Substitutions in a minibinder against an aldehyde dehydrogenase domain-containing protein

The surface that this 67-residue minibinder covers on its target, an aldehyde dehydrogenase domain-containing protein, is made of helices and neighboring loops. It mixes exposed leucines with histidines, threonines and lysines, and the binder lays its strands and loops across it. Everything said here about binding comes from computed structures and outcomes, not from measurements.

Target sequence: MTAVANDLKTGRELVDETLFGSITNLVVIHDGESKARAELIADQAIAFVATVATATVPMMPSDDVAKGYHAFILHTKAYAEFCDRHAGRFLHHNPAPAPVEGGRPLERVTATAHAMKAASFRVFDDLWMVDGTNAAQCDSDDGRDD

Starting binder: SNYDNMKVEEYEFDIELDGKTYHVIVLVIEYSEDDIEVNVLVTDKDDYTVGWYSGDGDEKEITVEIQ

Here is the predicted structure of the unmutated complex.
Amino acid sequence: MTAVANDLKTGRELVDETLFGSITNLVVIHDGESKARAELIADQAIAFVATVATATVPMMPSDDVAKGYHAFILHTKAYAEFCDRHAGRFLHHNPAPAPVEGGRPLERVTATAHAMKAASFRVFDDLWMVDGTNAAQCDSDDGRDD
Amino acid sequence: SNYDNMKVEEYEFDIELDGKTYHVIVLVIEYSEDDIEVNVLVTDKDDYTVGWYSGDGDEKEITVEIQ
Repeated sequence: MTAVANDLKTGRELVDETLFGSITNLVVIHDGESKARAELIADQAIAFVATVATATVPMMPSDDVAKGYHAFILHTKAYAEFCDRHAGRFLHHNPAPAPVEGGRPLERVTATAHAMKAASFRVFDDLWMVDGTNAAQCDSDDGRDD
Repeated sequence: SNYDNMKVEEYEFDIELDGKTYHVIVLVIEYSEDDIEVNVLVTDKDDYTVGWYSGDGDEKEITVEIQ
């Protein structure tokens, strides 16, 4: 293995820069984040969706990453095309996670960040902090009929 | 950056179809005077995504298929 530690993927590289900028701006507008932090949120949200594409169980974004996830979904054509390219199907937002399924919210957020790392994505730990209440009230699409 | 000049309008409303309530979000993004994107997201009462649309805003009427 080469010594290059920076071979990690980013979510940002998976979309064109116009879309990335639009998602970032929506996070700024909707959530009042600084532009620099909103760019990290958008990156992590795109990486999160790409990781969900190969998942068989619902994944839970952190509260911070959920800001980008919701902003990405609102770009409906780009999101649908991204989902088709990465999963072959539309990945639905599940806003009401089962309270006990898949573990406690903090454990699920931690497991999600680990899955993103296992998929070789760069993960910004500040956006995934698990020792507080940084757990979103939503899940990724699980494929079940609810 | 060019992103600071983006103008966004958002509209939210509910519709009823066949006795079911759906939530509709319309996002109008103006990247520039000549670059407008209209996005529509339709969710059911549990906020599960059941339909979507995207276009350039030239249409008088928008049709969204519910899946």

Each design is made from, and compared with, the best one so far, called the incumbent. Target residues are always labelled as such; all others belong to the binder.

What happens when V8L and E10L are made together in the first strand?

Result: The pair is predicted to improve binding greatly, and this design becomes the incumbent. V8 only grazes the target, whereas L8 rests against target N25 and L26. Position 10 trades a hydrogen bond to target H30 for packing against target L26 and H30. Better nonpolar coverage probably helps, though neither substitution can be credited alone.

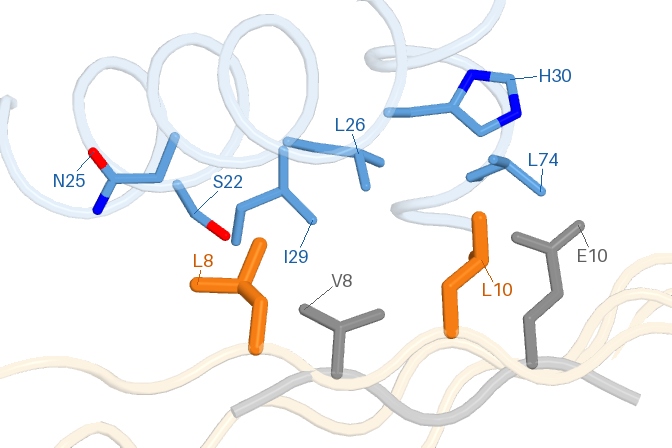
V8L and E10L, with old side chains gray, new ones orange, and target residues, including N25, L26 and H30, blue. Each close-up shows one of several predicted models, with close polar atoms joined by dashes; the description keeps to bonds found in a majority of the models.

How does V40L, in the third strand, fare?

Result: It is predicted to be tolerated, with no gain, so the incumbent stays. Valine and leucine both just brush target T76, and the extra carbon finds no new partner.

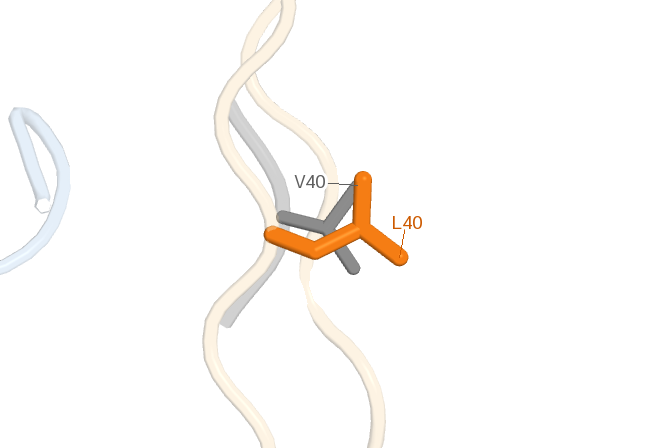
V40L, with no target residue near enough to be drawn.

What does N39T do in the same strand?

Result: It is predicted to impair binding severely and is dropped. N39 lies against target H75 and hydrogen bonds to target T76, including its backbone. The threonine design cannot be placed reliably on the target. Its shorter, branched side chain may be unable to make those bonds.

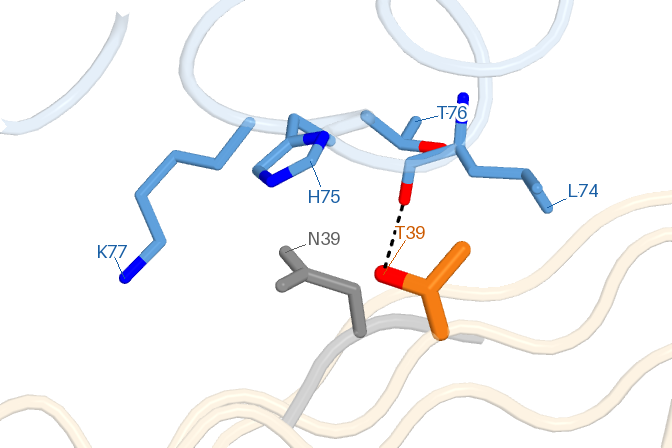
N39T beside target L74, H75, T76 and K77.

Does removing a loop charge with D47N matter?

Result: The design comes out level in the prediction, and D47 stays. A backbone hydrogen bond to target H93 gives way to contact with target P95, and the negative charge appears dispensable.

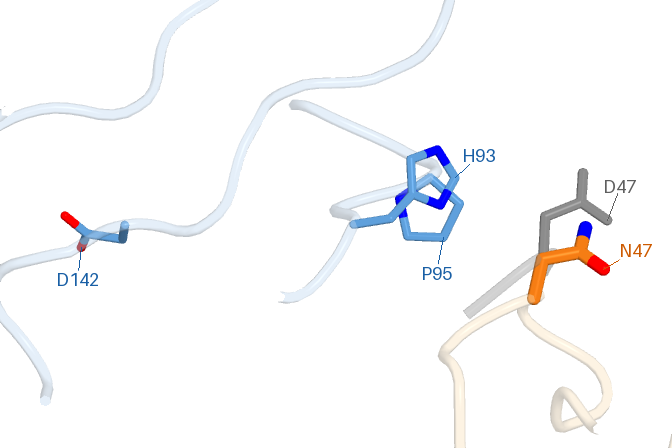
D47N with target H93, P95 and D142.

What about two loop substitutions, D44R and Y53N?

Result: This design comes out far behind in the prediction and is set aside. Neither residue at position 44 keeps a steady contact with the target. Y53 hydrogen bonds through its backbone to target T76, while N53 merely skims target H93 and P95 as the binder shifts. Either the lost ring or the reversed charge could be responsible.

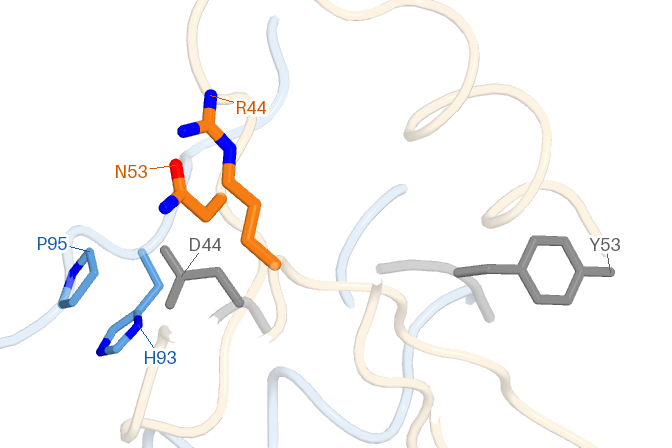
Y53N and D44R with target H93 and P95, the old binder laid onto the new pose.

What follows from Y31A in the second strand?

Result: It is predicted to be damaging, so tyrosine is kept. Y31 leans on target T18, which alanine seems too short to reach. Contacts elsewhere also go, including a hydrogen bond from binder Y3 to target E39.

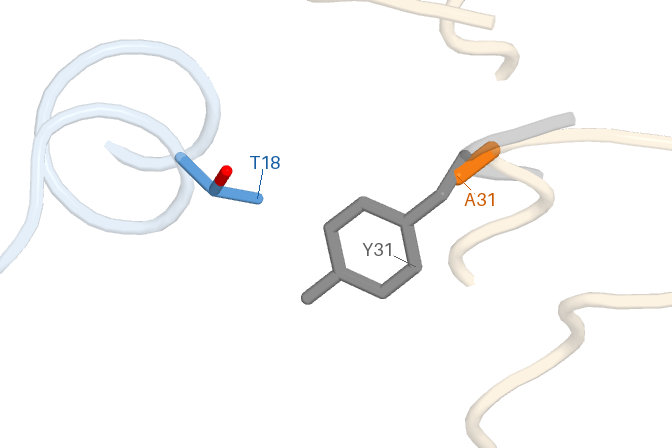
Y31A next to target T18.

How do L8V and the fourth-strand substitution W52F fare together?

Result: Predicted binding is greatly impaired, and neither is kept. Valine retains target L26 but exchanges target N25 for target I29. W52 spans target T76, K77, A80 and F90, whereas the smaller phenylalanine reaches only target T76 and A80. Reduced coverage is a plausible cause, but the two effects cannot be separated.

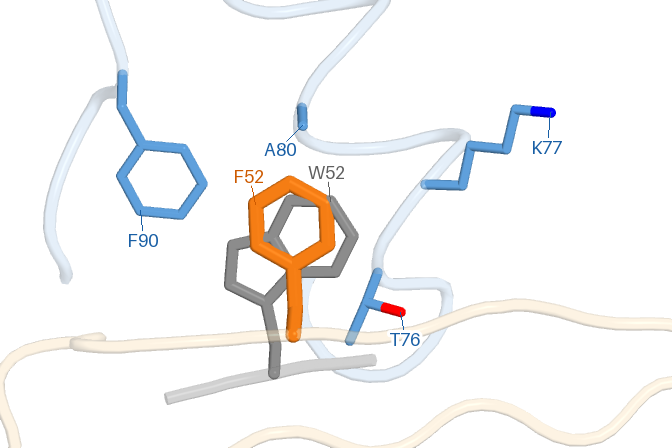
W52F with target T76, K77, A80 and F90.

What does an aromatic ring do at position 39, in N39F?

Result: It is predicted to be highly damaging, and the incumbent stands. As with threonine, no dependable bound arrangement emerges. Since a smaller and a larger replacement both fare badly, asparagine's particular hydrogen bonding geometry is probably what suits this site.

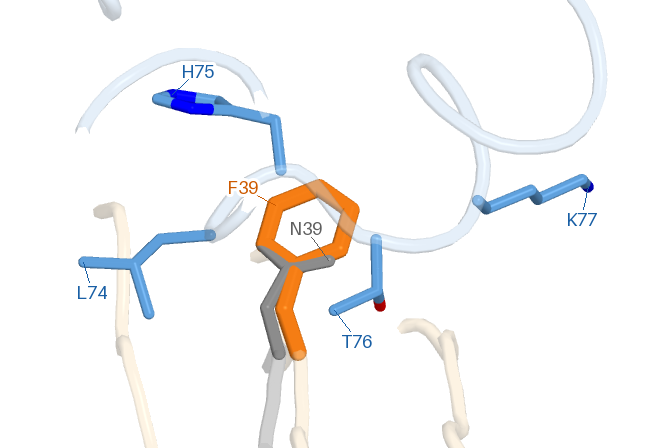
N39F beside target L74, H75, T76 and K77.

What is the effect of L10P with V40M?

Result: The pair falls far behind in the prediction and is discarded. P10 touches target L26 but loses target H30, while M40, like valine, hardly meets target T76. Proline lacks the backbone NH used in strand pairing, making it the likelier cause, though it is not tested alone.

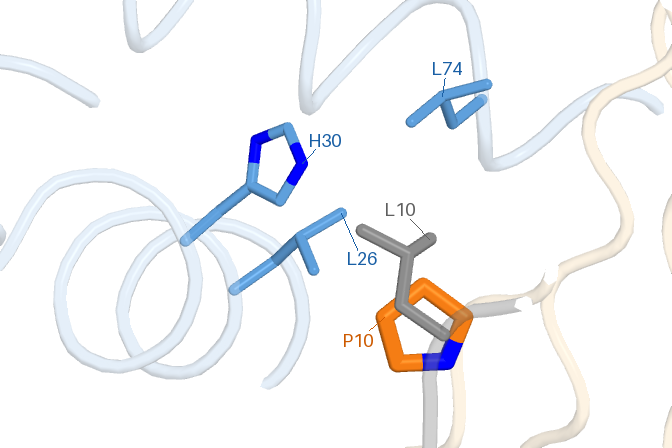
L10P with target L26, H30 and L74.

How does M6S affect the first strand?

Result: It is predicted to impair binding, so methionine remains. M6 lies over target G21 and S22, while serine makes only glancing contact with target S22 and N25. A long, flexible side chain probably fills the space above these small helix residues better.

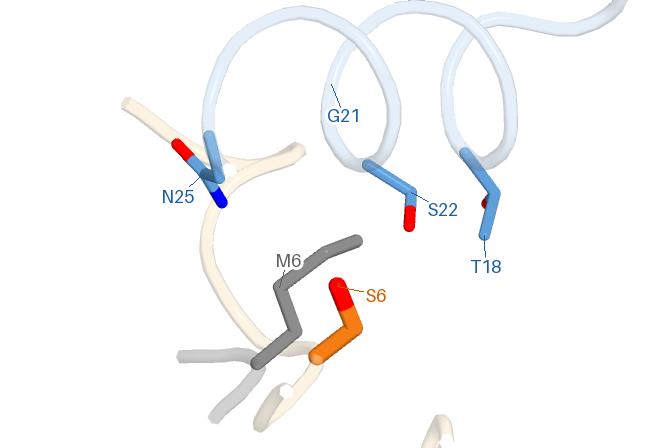
M6S with target T18, G21, S22 and N25.

What comes of enlarging a loop ring with Y53W?

Result: The substitution is predicted to be advantageous and joins the incumbent. The backbone hydrogen bond to target T76 persists, and the ring gains no contact that would explain the outcome. Elsewhere, M6 reaches target T18, L8 reaches target I29, and N39 bonds to the backbone of target K77, although W52 loses that lysine. The benefit may therefore be indirect.

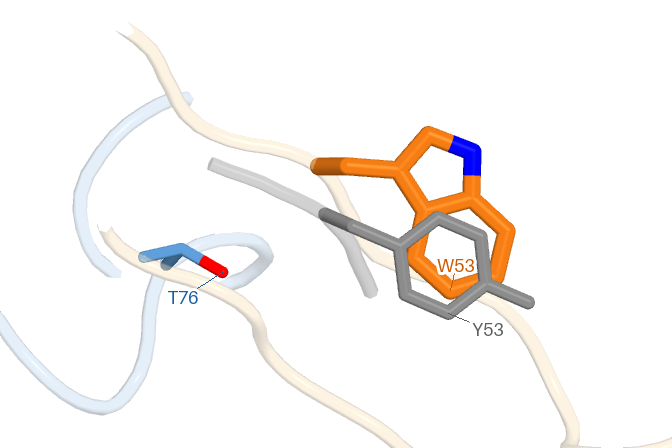
Y53W near target T76.

How does the loop respond to D47P?

Result: The design comes out far behind in the prediction and is not kept. In this incumbent, D47 rests on target P95. With proline the binder shifts, and position 47 makes a backbone hydrogen bond to target H70. L41 loses target I73 and W52 loses target T76. Given that asparagine is tolerated, proline's constrained backbone is a likelier cause than the lost charge.

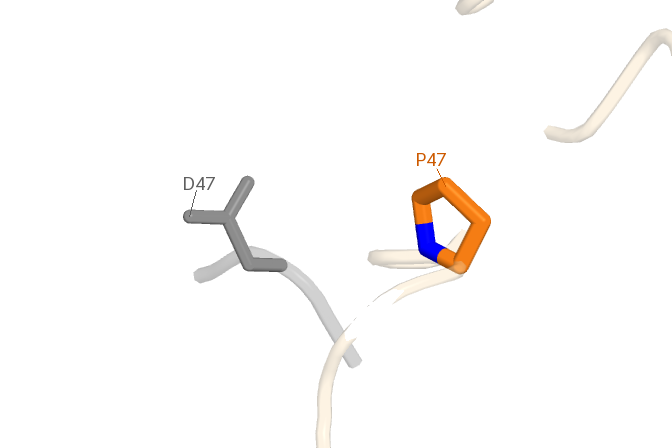
D47P, with the old binder laid onto the new pose and no target residue near enough to be drawn.

What does L10F change?

Result: It is predicted to be damaging, and leucine stays. L10 now contacts target H30, and phenylalanine adds target L26, while M6 loses target T18. These contacts do not clearly explain the outcome, though the rigid ring may fit less comfortably.

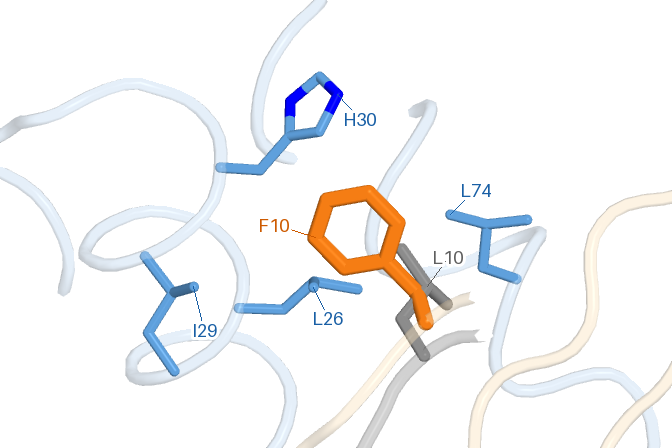
L10F with target L26, I29, H30 and L74.

Where do Y3F and E12D together leave the design?

Result: Predicted binding is essentially unchanged, and the incumbent is retained. In its loop, Y3 sits against target G21 and K35 and makes a backbone hydrogen bond to target N25. F3 settles on target E17 and T18 instead, which may compensate. Shortening E12, in the first strand, removes only a faint contact with target H30.

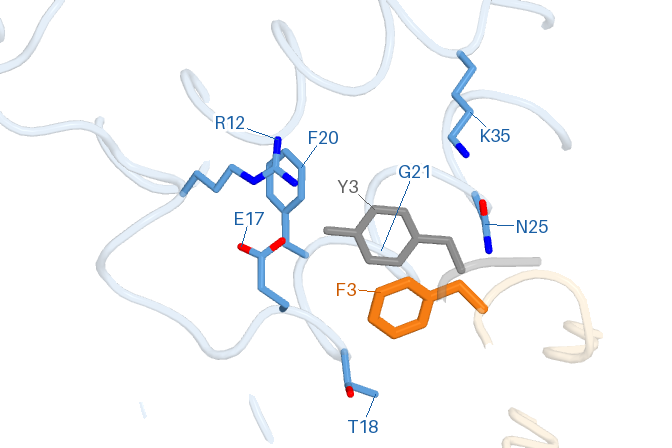
Y3F among target residues including E17, T18, G21, N25 and K35.

What happens when S54D puts a charge in a loop?

Result: This design comes out ahead in the prediction and becomes the incumbent. S54 packs against target K77, whereas D54 only lightly touches target T76, K77 and A80, so closer packing is not the explanation. Attraction between aspartate and the lysine is plausible, although no salt bridge between them is seen.

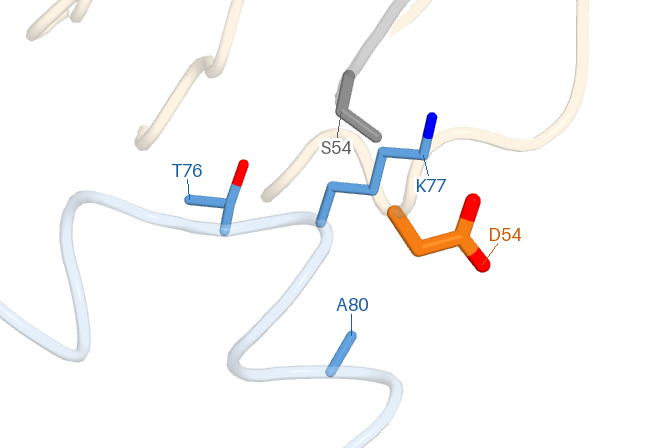
S54D with target T76, K77 and A80, the old binder laid onto the new pose.

How does E37Q fare in the third strand?

Result: It is predicted to impair binding greatly, so glutamate is kept. E37 scarcely meets target K77, and glutamine makes fuller contact with it. However, hydrogen bonds from Y3 to target E39 and from the V40 backbone to target T76 disappear. A negative charge near the lysine may matter more than touching it.

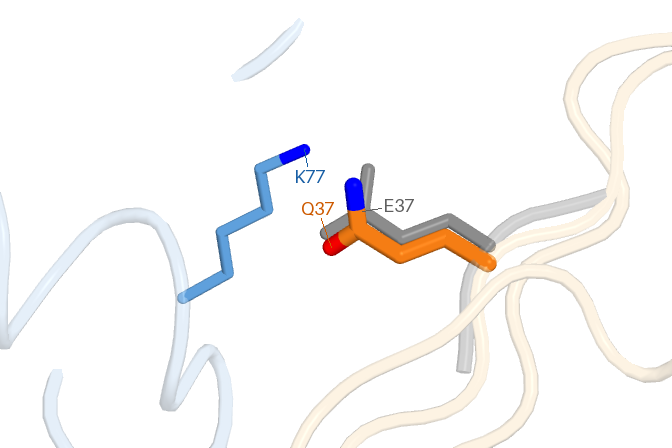
E37Q beside target K77.

What do T43L and W52R do in combination?

Result: They are predicted to be severely damaging and are not carried forward. Position 43, in the third strand, has no steady target contact either way. W52 here covers target T76, F90 and H92, but arginine keeps only target F90. The binder shifts, and V40 loses its backbone bond to target T76. Replacing the broad ring with a positive charge is the likelier cause, though T43L may contribute.

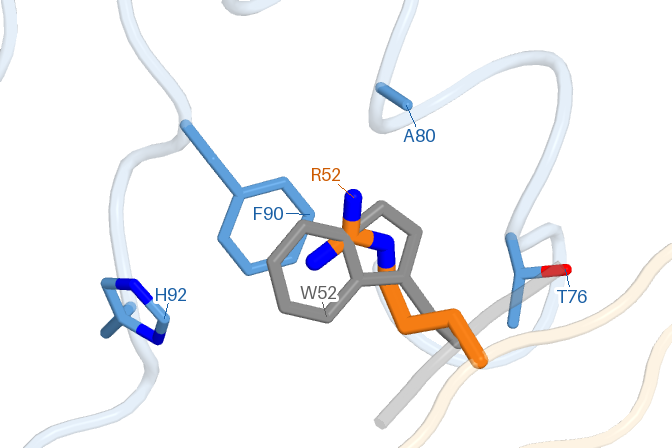
W52R with target T76, A80, F90 and H92.

The best design overall carries V8L, E10L, Y53W and S54D. It comes out far ahead of the start in the prediction, with a confidently modelled interface.

Final binder: SNYDNMKLELYEFDIELDGKTYHVIVLVIEYSEDDIEVNVLVTDKDDYTVGWWDGDGDEKEITVEIQ

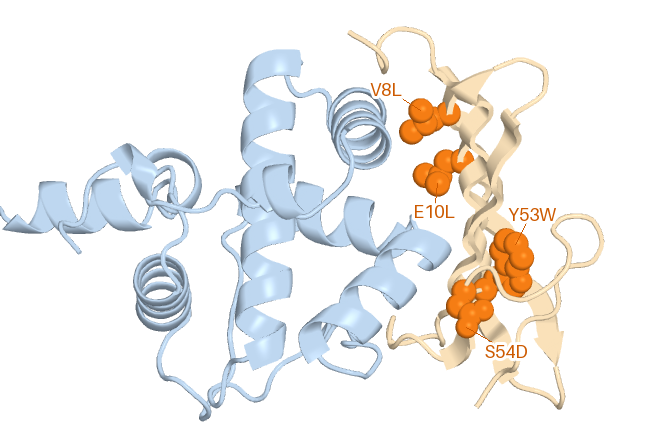
The whole final complex, with the target pale blue, the binder pale orange, and side chains that differ from the start as orange spheres.

The predictions favor a binder that surrounds target T76 with hydrogen bonds, using asparagine at position 39 and the backbone at positions 40 and 53. Beside this polar center, I25, L27 and L41 cover target L74, though they are never varied. Tryptophan is preferred to tyrosine at 53. It also appears to suit position 52, over target F90, although replacements there come only in paired substitutions. Acidic residues at 37 and 54 are favored near target K77.

Along the stretch from target T18 to target H30, the predictions favor side chains with reach and nonpolar surface: methionine at 6, the leucine pair at 8 and 10, and tyrosine at 31. Leucine at 40, asparagine at 47, and Y3F with E12D are tolerated without benefit. The predictions argue against replacing N39, neutralizing E37, trimming M6 or Y31, and placing phenylalanine at 10 or proline at 47. With less certainty, they also disfavor proline at 10 and giving up the ring at 53.